The starting design was a 67-residue minibinder, two helices joined by a short loop, lying against ribosome-binding factor A from Chlorobiaceae. Every structure and binding outcome here came from computational prediction, and none was measured in an experiment.

Target sequence: MSRRTEKVASLLQQELGAILEKEYPRGGPLLTVVDVKVTADLGLARAYVSIIGSEEQRTAAMEFLRDETKNIRHILSTRIRHQFRRIPELEFFEDRLFEQANRIEELLRSVRKDDGDNA

Starting binder: MSRRERRRKLRKIYKEIQEFYSENMKRVEKLKKQADSELGYELYKLYLRLVKRYTRSTMRELRELMQ

Co-folded model of the target and the binder:
Amino acid sequence: MSRRTEKVASLLQQELGAILEKEYPRGGPLLTVVDVKVTADLGLARAYVSIIGSEEQRTAAMEFLRDETKNIRHILSTRIRHQFRRIPELEFFEDRLFEQANRIEELLRSVRKDDGDNA
Amino acid sequence: MSRRERRRKLRKIYKEIQEFYSENMKRVEKLKKQADSELGYELYKLYLRLVKRYTRSTMRELRELMQ
């Protein structure tokens, strides 16, 4: 990722975080933008969202983001219009923190299983 | 699995835990830097706690397997 795309990604992460803080209903799960990746042509931004809550709450939060992507992009454009003539399209994904941790736990589990099979 | 294969696998897992910590701490620092509200600051602290908790837990398990 180039320096320019990194700077754009960092700006979008900050702005999307602020937008979601205001737009996501209070009383729902904790939701934050932990990473943004932007394509080289600046046409697409992939925002990764960490959601702290139940499985049901995480599913509902991702449905909200999917349904509201167009509105969120509009709000984003009004906040940064002086810095960009055209902002990227947005895609939201659930951050993989828990999945990454679970993958490491599975690797550790496989070593224990192999030890048990040899005993 | 041979002792050599087991040792190589455990070293690979060690590297994965280190990369997990390093990558996610970069995200933690960004969240801290960008926090400008009480909610933002609480989210940063929660994410930091989770990253440290998972790293500590997996590292402890790895050390037990390396004994």

Both binder helices gripped the target's last helix along a hydrophobic stripe running from Leu97 to Val111. Nearer its loop, the binder crossed the target's strands around Val34 and reached target Gln14 and Glu21. This design served as the first lead.

The first mutant had phenylalanine in place of Leu10, which touched target Val111, and glycine in place of Phe20, which rested against target Leu97, Gln100, Ala101 and Ile104. It was predicted to bind far worse, and no reliable complex emerged. Glycine strips away a broad contact and tends to loosen a helix, a plausible cause, although either substitution could have been responsible.

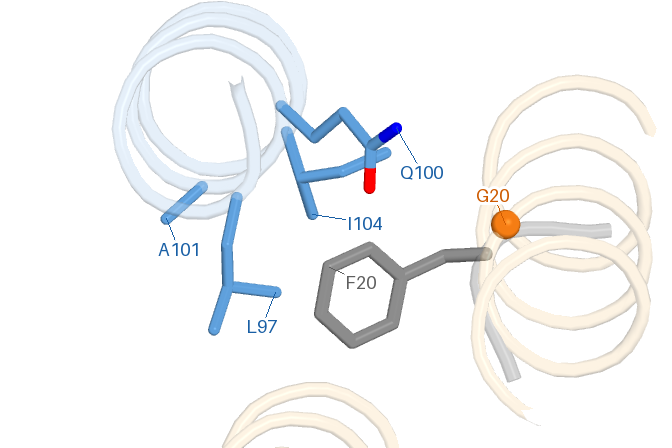
Glycine in place of binder Phe20, with the old residue gray, the new one orange, and target Leu97, Gln100, Ala101 and Ile104 blue. Dashes in these pictures mark polar contacts in a single prediction; the discussion ignores those that don't recur across predictions.

Next came asparagine in place of Gln34, valine in place of Leu43, threonine in place of Val51 and alanine in place of Thr58. On the target, the glutamine had met Gln14, the leucine Leu30 and Thr32, and the threonine Ile104 and Leu108, while the valine grazed Leu97. The ranking hardly moved, so the starting design stayed. The new Asn34 hydrogen-bonded to target Ser10 and Gln13, but Val43 no longer reached target Leu30 and Ala58 made only glancing contact. Small gains and losses may have cancelled.

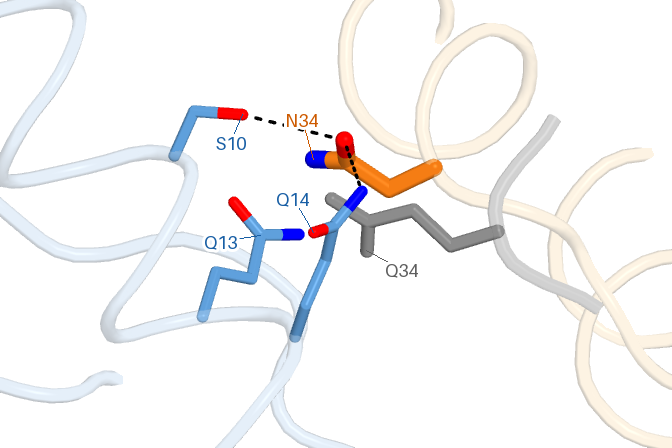
Asparagine in place of binder Gln34, beside target Ser10, Gln13 and Gln14.

Another mutant carried phenylalanine in place of Leu10, tyrosine in place of Leu43, and tryptophan in place of both Phe20 and Glu61. The leucines had touched target Val111, Leu30 and Thr32, Phe20 had covered the stripe, and Glu61 had formed a salt bridge with target Arg112. The predicted loss was large. The binder could not be placed with confidence, perhaps because so many bigger rings crowded the interface.

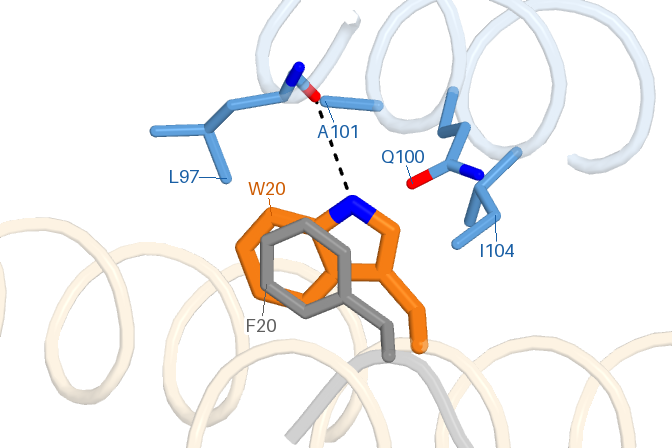
Tryptophan in place of binder Phe20, with target Leu97, Gln100, Ala101 and Ile104.

Histidine in place of Lys30, which skimmed target Gln13 and Asp35, was paired with glutamate in place of Leu65, which lay against target Leu108, Val111 and Arg112. This mutant ranked worse. His30 settled against target Gln13, while Glu65 hydrogen-bonded to the backbone of target Lys113 but left target Leu108. A charged group was probably a poor exchange for hydrophobic cover there.

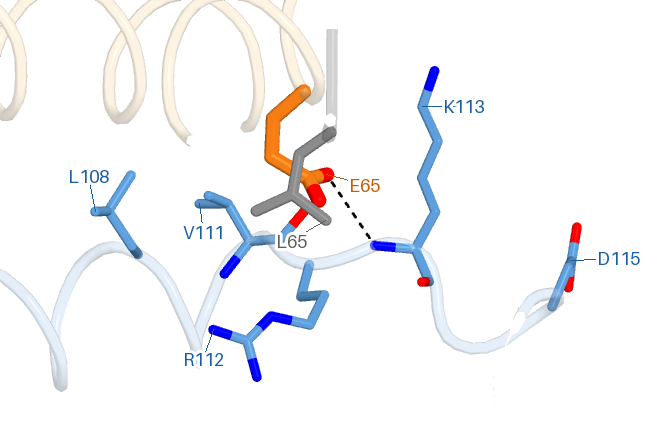
Glutamate in place of binder Leu65, near target Leu108, Val111, Arg112 and Lys113.

Proline in place of that same Leu65 came with methionine in place of Leu39, a neighbor of target Glu21. The pair ranked far worse than the current lead. Met39 kept its contact, but Pro65 had no lasting hold on the target. Lost packing and proline's tendency to disrupt helices offered the likeliest explanation.

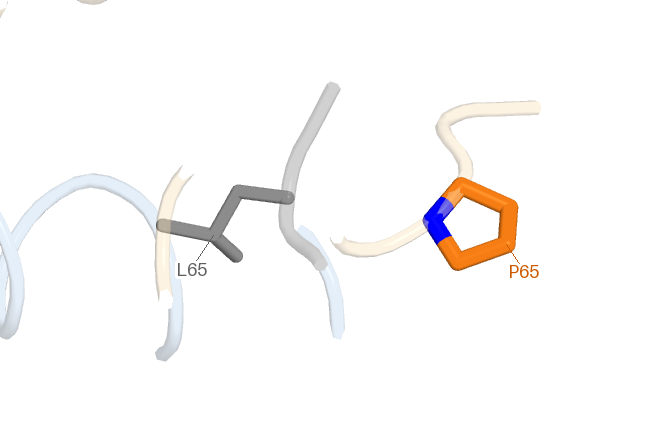
Proline in place of binder Leu65, with the old binder laid onto the new pose and no target residue close enough to draw.

Then came tyrosine in place of Lys30, at the fringe of target Gln13 and Asp35, and methionine in place of Leu46, which touched target Ile52. Predicted binding fell sharply. With no dependable pose, the contacts could not say why.

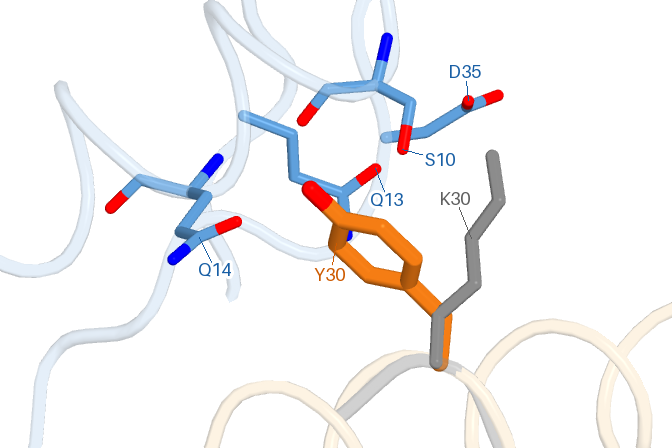
Tyrosine in place of binder Lys30, laid onto the earlier pose near target Ser10, Gln13, Gln14 and Asp35.

The next mutant put isoleucine in place of Gln34, beside target Gln14, and alanine in place of Thr58, beside target Ile104 and Leu108. It was predicted to bind better and became the current lead, carrying both substitutions forward. Ile34 lay against target Gln13 as well as Gln14, while Ala58 only brushed the stripe. A nonpolar side chain may have suited the carbon portions of those glutamines, though neither substitution was tested alone.

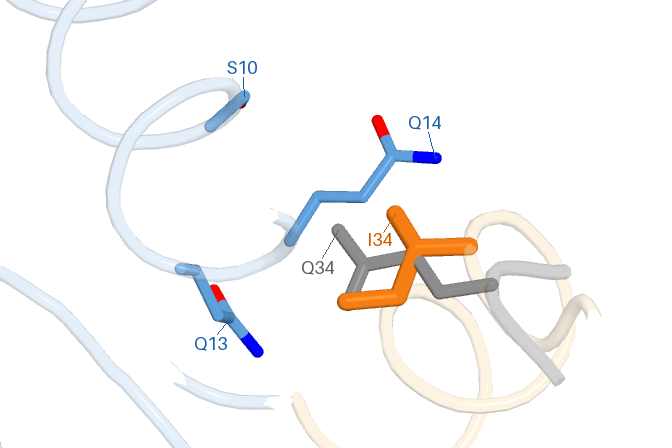
Isoleucine in place of binder Gln34, beside target Ser10, Gln13 and Gln14.

On that background, phenylalanine went in place of both Leu50, which contacted target Ile52 and Leu97, and Tyr54, which contacted target Leu97, Phe98 and Ala101. The mutant ranked about level and was not kept. Phe50 took over the tyrosine's partners, and Phe54 shifted to target Ala101, Ile104 and Glu105. The packing seemed to have been redistributed with little net benefit.

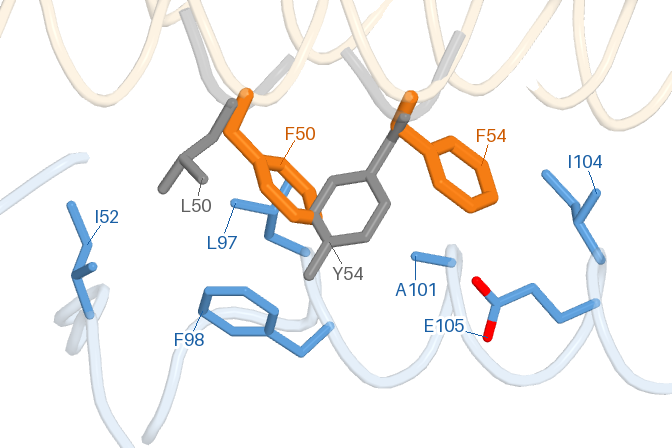
Phenylalanine in place of binder Leu50 and Tyr54, with target Ile52, Leu97, Phe98, Ala101, Ile104 and Glu105.

Valine in place of Arg27 was combined with isoleucine in place of Leu31. The arginine had formed salt bridges with target Asp35 and Asp95, and the leucine had covered target Thr32 and Val34. The result was a predicted loss. Both new side chains packed only against target Val34, which probably did not make up for the missing charge pairs.

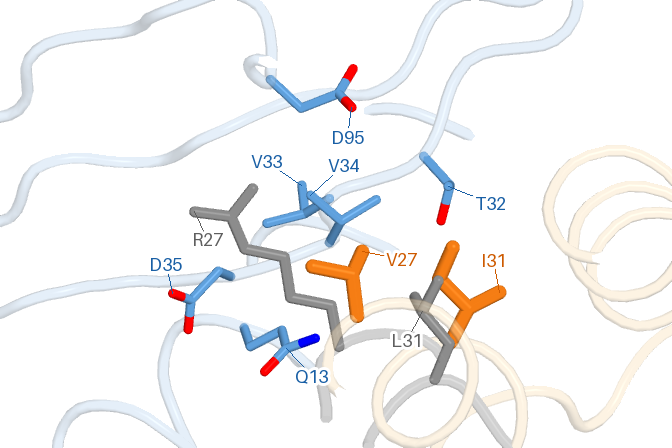
Valine in place of binder Arg27 and isoleucine in place of binder Leu31, near target Thr32, Val34, Asp35 and Asp95.

Arginine in place of Tyr47 followed, together with phenylalanine in place of Tyr54 on the stripe. Tyr47 had touched target Val34, Ser50 and Leu97 and hydrogen-bonded to target Asp95. Predicted binding was essentially unchanged, and the current lead stood. Arg47 made a salt bridge with that aspartate and Phe54 shifted as before, but binder Leu46 and Leu50 came away from target Ile52. The added charge pair may have offset lost packing.

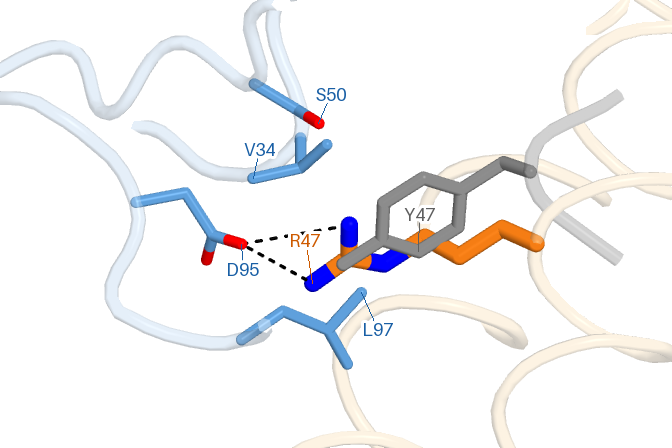
Arginine in place of binder Tyr47, among target Val34, Ser50, Asp95 and Leu97.

Another mutant had isoleucine in place of Leu10, against target Val111, and phenylalanine in place of Val51, which scarcely reached target Leu97. It ranked far worse and gave no trustworthy complex. The ring may have lacked room, or position 10 may have needed leucine's particular shape.

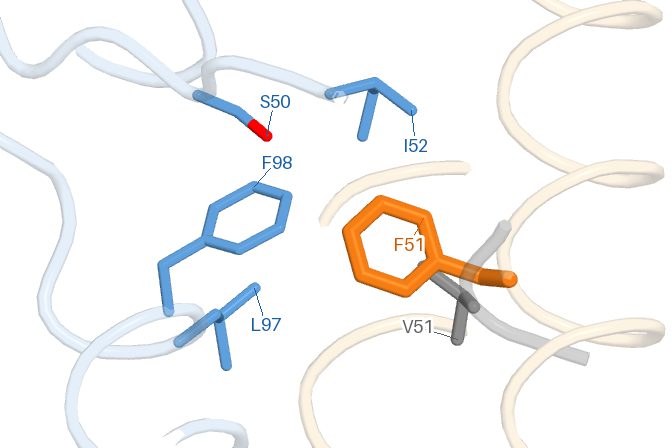
Phenylalanine in place of binder Val51, near target Ser50, Ile52, Leu97 and Phe98.

Glutamate in place of Asn24 was tried with tyrosine in place of Leu31. The asparagine had touched target Leu97 and hydrogen-bonded to target Gln100, while the leucine sat on target Thr32 and Val34. A large predicted loss followed, with the binder's position left uncertain. Possible causes were a negative charge near the target's aspartates and a ring too bulky to lie over the strand.

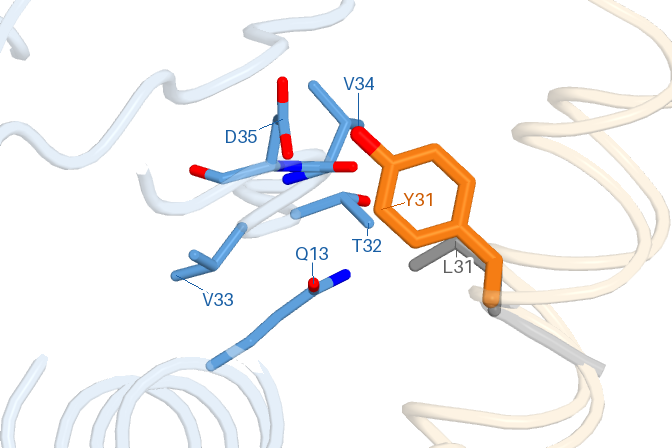
Tyrosine in place of binder Leu31, laid onto the earlier pose by target Gln13 and Thr32 through Asp35.

Phenylalanine in place of Leu10, the partner of target Val111, returned alongside arginine in place of Glu61, which lay on target Leu108 and paired with target Arg112. This mutant was predicted to bind far worse. Arg61 turned to target Glu105, and although Phe10 still touched the valine, binder Arg6 lost it and binder Lys9 lost its hydrogen bond to target Ser110. The ring may have disturbed its neighbors, but the charge reversal could also have contributed.

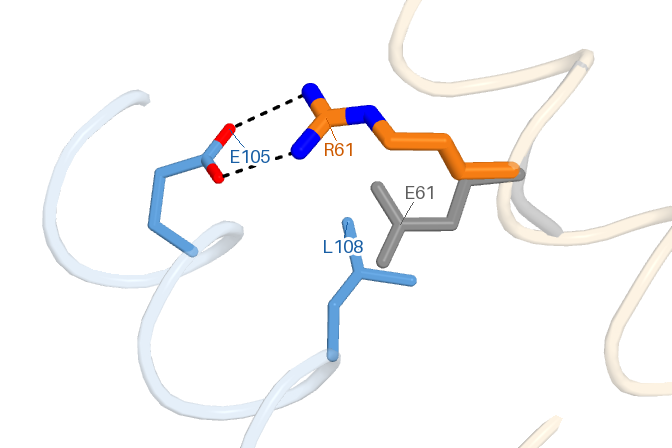
Arginine in place of binder Glu61, near target Glu105 and Leu108, with the old binder laid onto the new pose.

Next were arginine in place of Lys9, which engaged target Ser110, Val111 and Asp114, and aspartate in place of Lys30, which in the current lead touched target Ser10 and hydrogen-bonded to target Gln13. The combination ranked worse. Arg9 preserved the lysine's contacts, whereas Asp30 hardly reached the target. That suggested aspartate was too short, or unfavorably charged so near target Asp35.

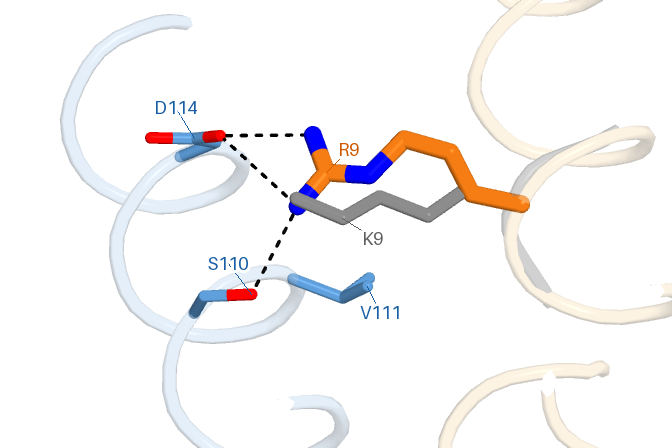
Arginine in place of binder Lys9, beside target Ser110, Val111 and Asp114.

Lysine in place of Arg27 came with methionine in place of Ile34. The arginine had bridged target Asp35 and Asp95 but sat close to positively charged target Lys37, and the isoleucine had rested on target Gln13 and Gln14. This brought a predicted gain, and both substitutions entered the current lead. Lys27 kept the bridge to target Asp95 and touched target Val34, while Met34 extended its packing to target Ser10. Less repulsion, methionine's longer reach, or both may have helped.

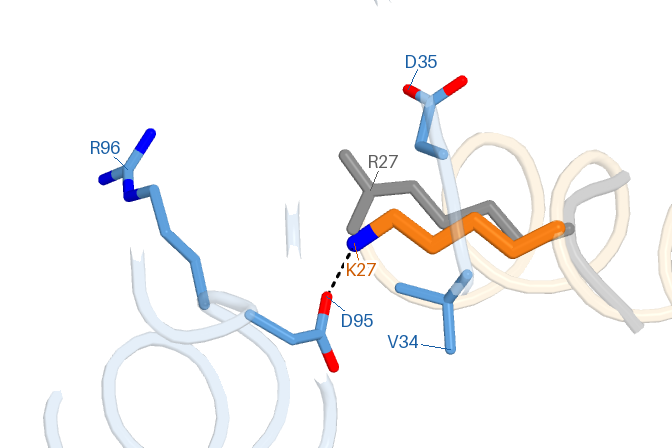
Lysine in place of binder Arg27, with target Val34, Asp35, Asp95 and Arg96.

The following mutant had asparagine in place of Arg6, which touched target Val111 and paired with target Asp115, and leucine in place of Asn24, the hydrogen-bond partner of target Gln100. It ranked far worse, and no convincing pose was found. Losing either polar interaction might have been costly.

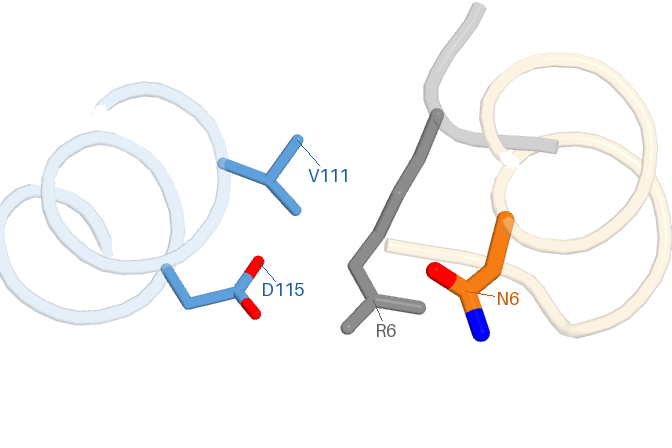
Asparagine in place of binder Arg6, laid onto the earlier pose beside target Val111 and Asp115.

Then came leucine in place of Lys12, arginine in place of Glu42, glycine in place of Leu43 and alanine in place of Leu46. The first two had made no persistent contact, while Leu43 had touched target Leu30 and Thr32, and Leu46 target Ile52. The mutant ranked better, and all four substitutions were kept. The new residues at most grazed the target, but binder Leu31, Leu39 and Leu50 gained contact with target Thr32, Leu30 and Ile52, respectively. Smaller side chains may have let these neighbors settle closer, though no single substitution could be credited.

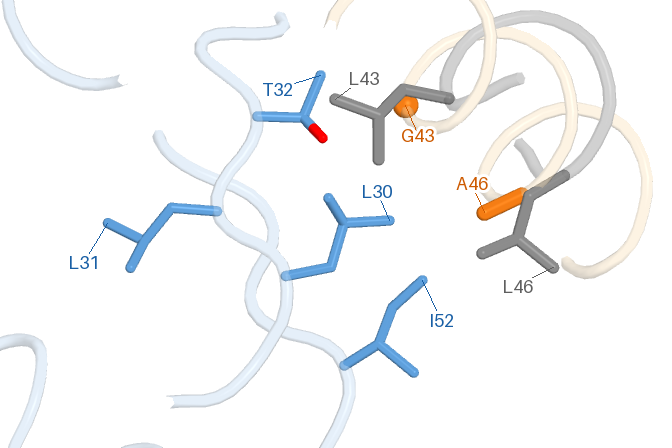
Glycine in place of binder Leu43 and alanine in place of binder Leu46, near target Leu30, Leu31, Thr32 and Ile52.

That mutant was the best overall. It carried Leu12, Lys27, Met34, Arg42, Gly43, Ala46 and Ala58, ranked far better than the start, and had a confidently predicted interface.

Final binder: MSRRERRRKLRLIYKEIQEFYSENMKKVEKLKKMADSELGYRGYKAYLRLVKRYTRSAMRELRELMQ

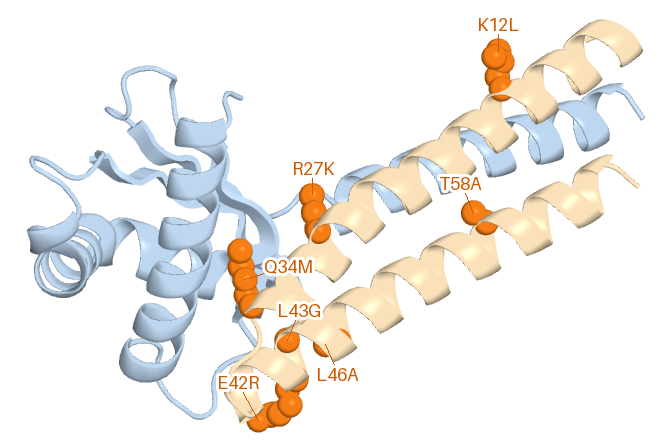
The final complex, with the target pale blue, the binder pale orange, and side chains that differ from the start as orange spheres.

Taken together, the predictions favored hydrophobic cover along the target's last helix, supplied by binder Leu10, Ile13, Ile17, Phe20, Leu50, Tyr54, Leu62 and Leu65, with Leu31 and Tyr47 over the strands. Around that core they favored binder Arg6, Lys27 and Lys30 facing target Asp115, Asp95 and Asp35, and binder Asn24 hydrogen-bonding to target Gln100. The better-ranked binders had a nonpolar side chain at position 34, and the best had small residues at 43 and 46.

Because substitutions always came in groups, the warnings remained inferences. The predictions went against mutants that replaced binder Leu10, Phe20, Asn24 or Leu65, removed the positive charge at positions 6, 27 or 30, or put aromatic rings at 30, 31, 43 or 51.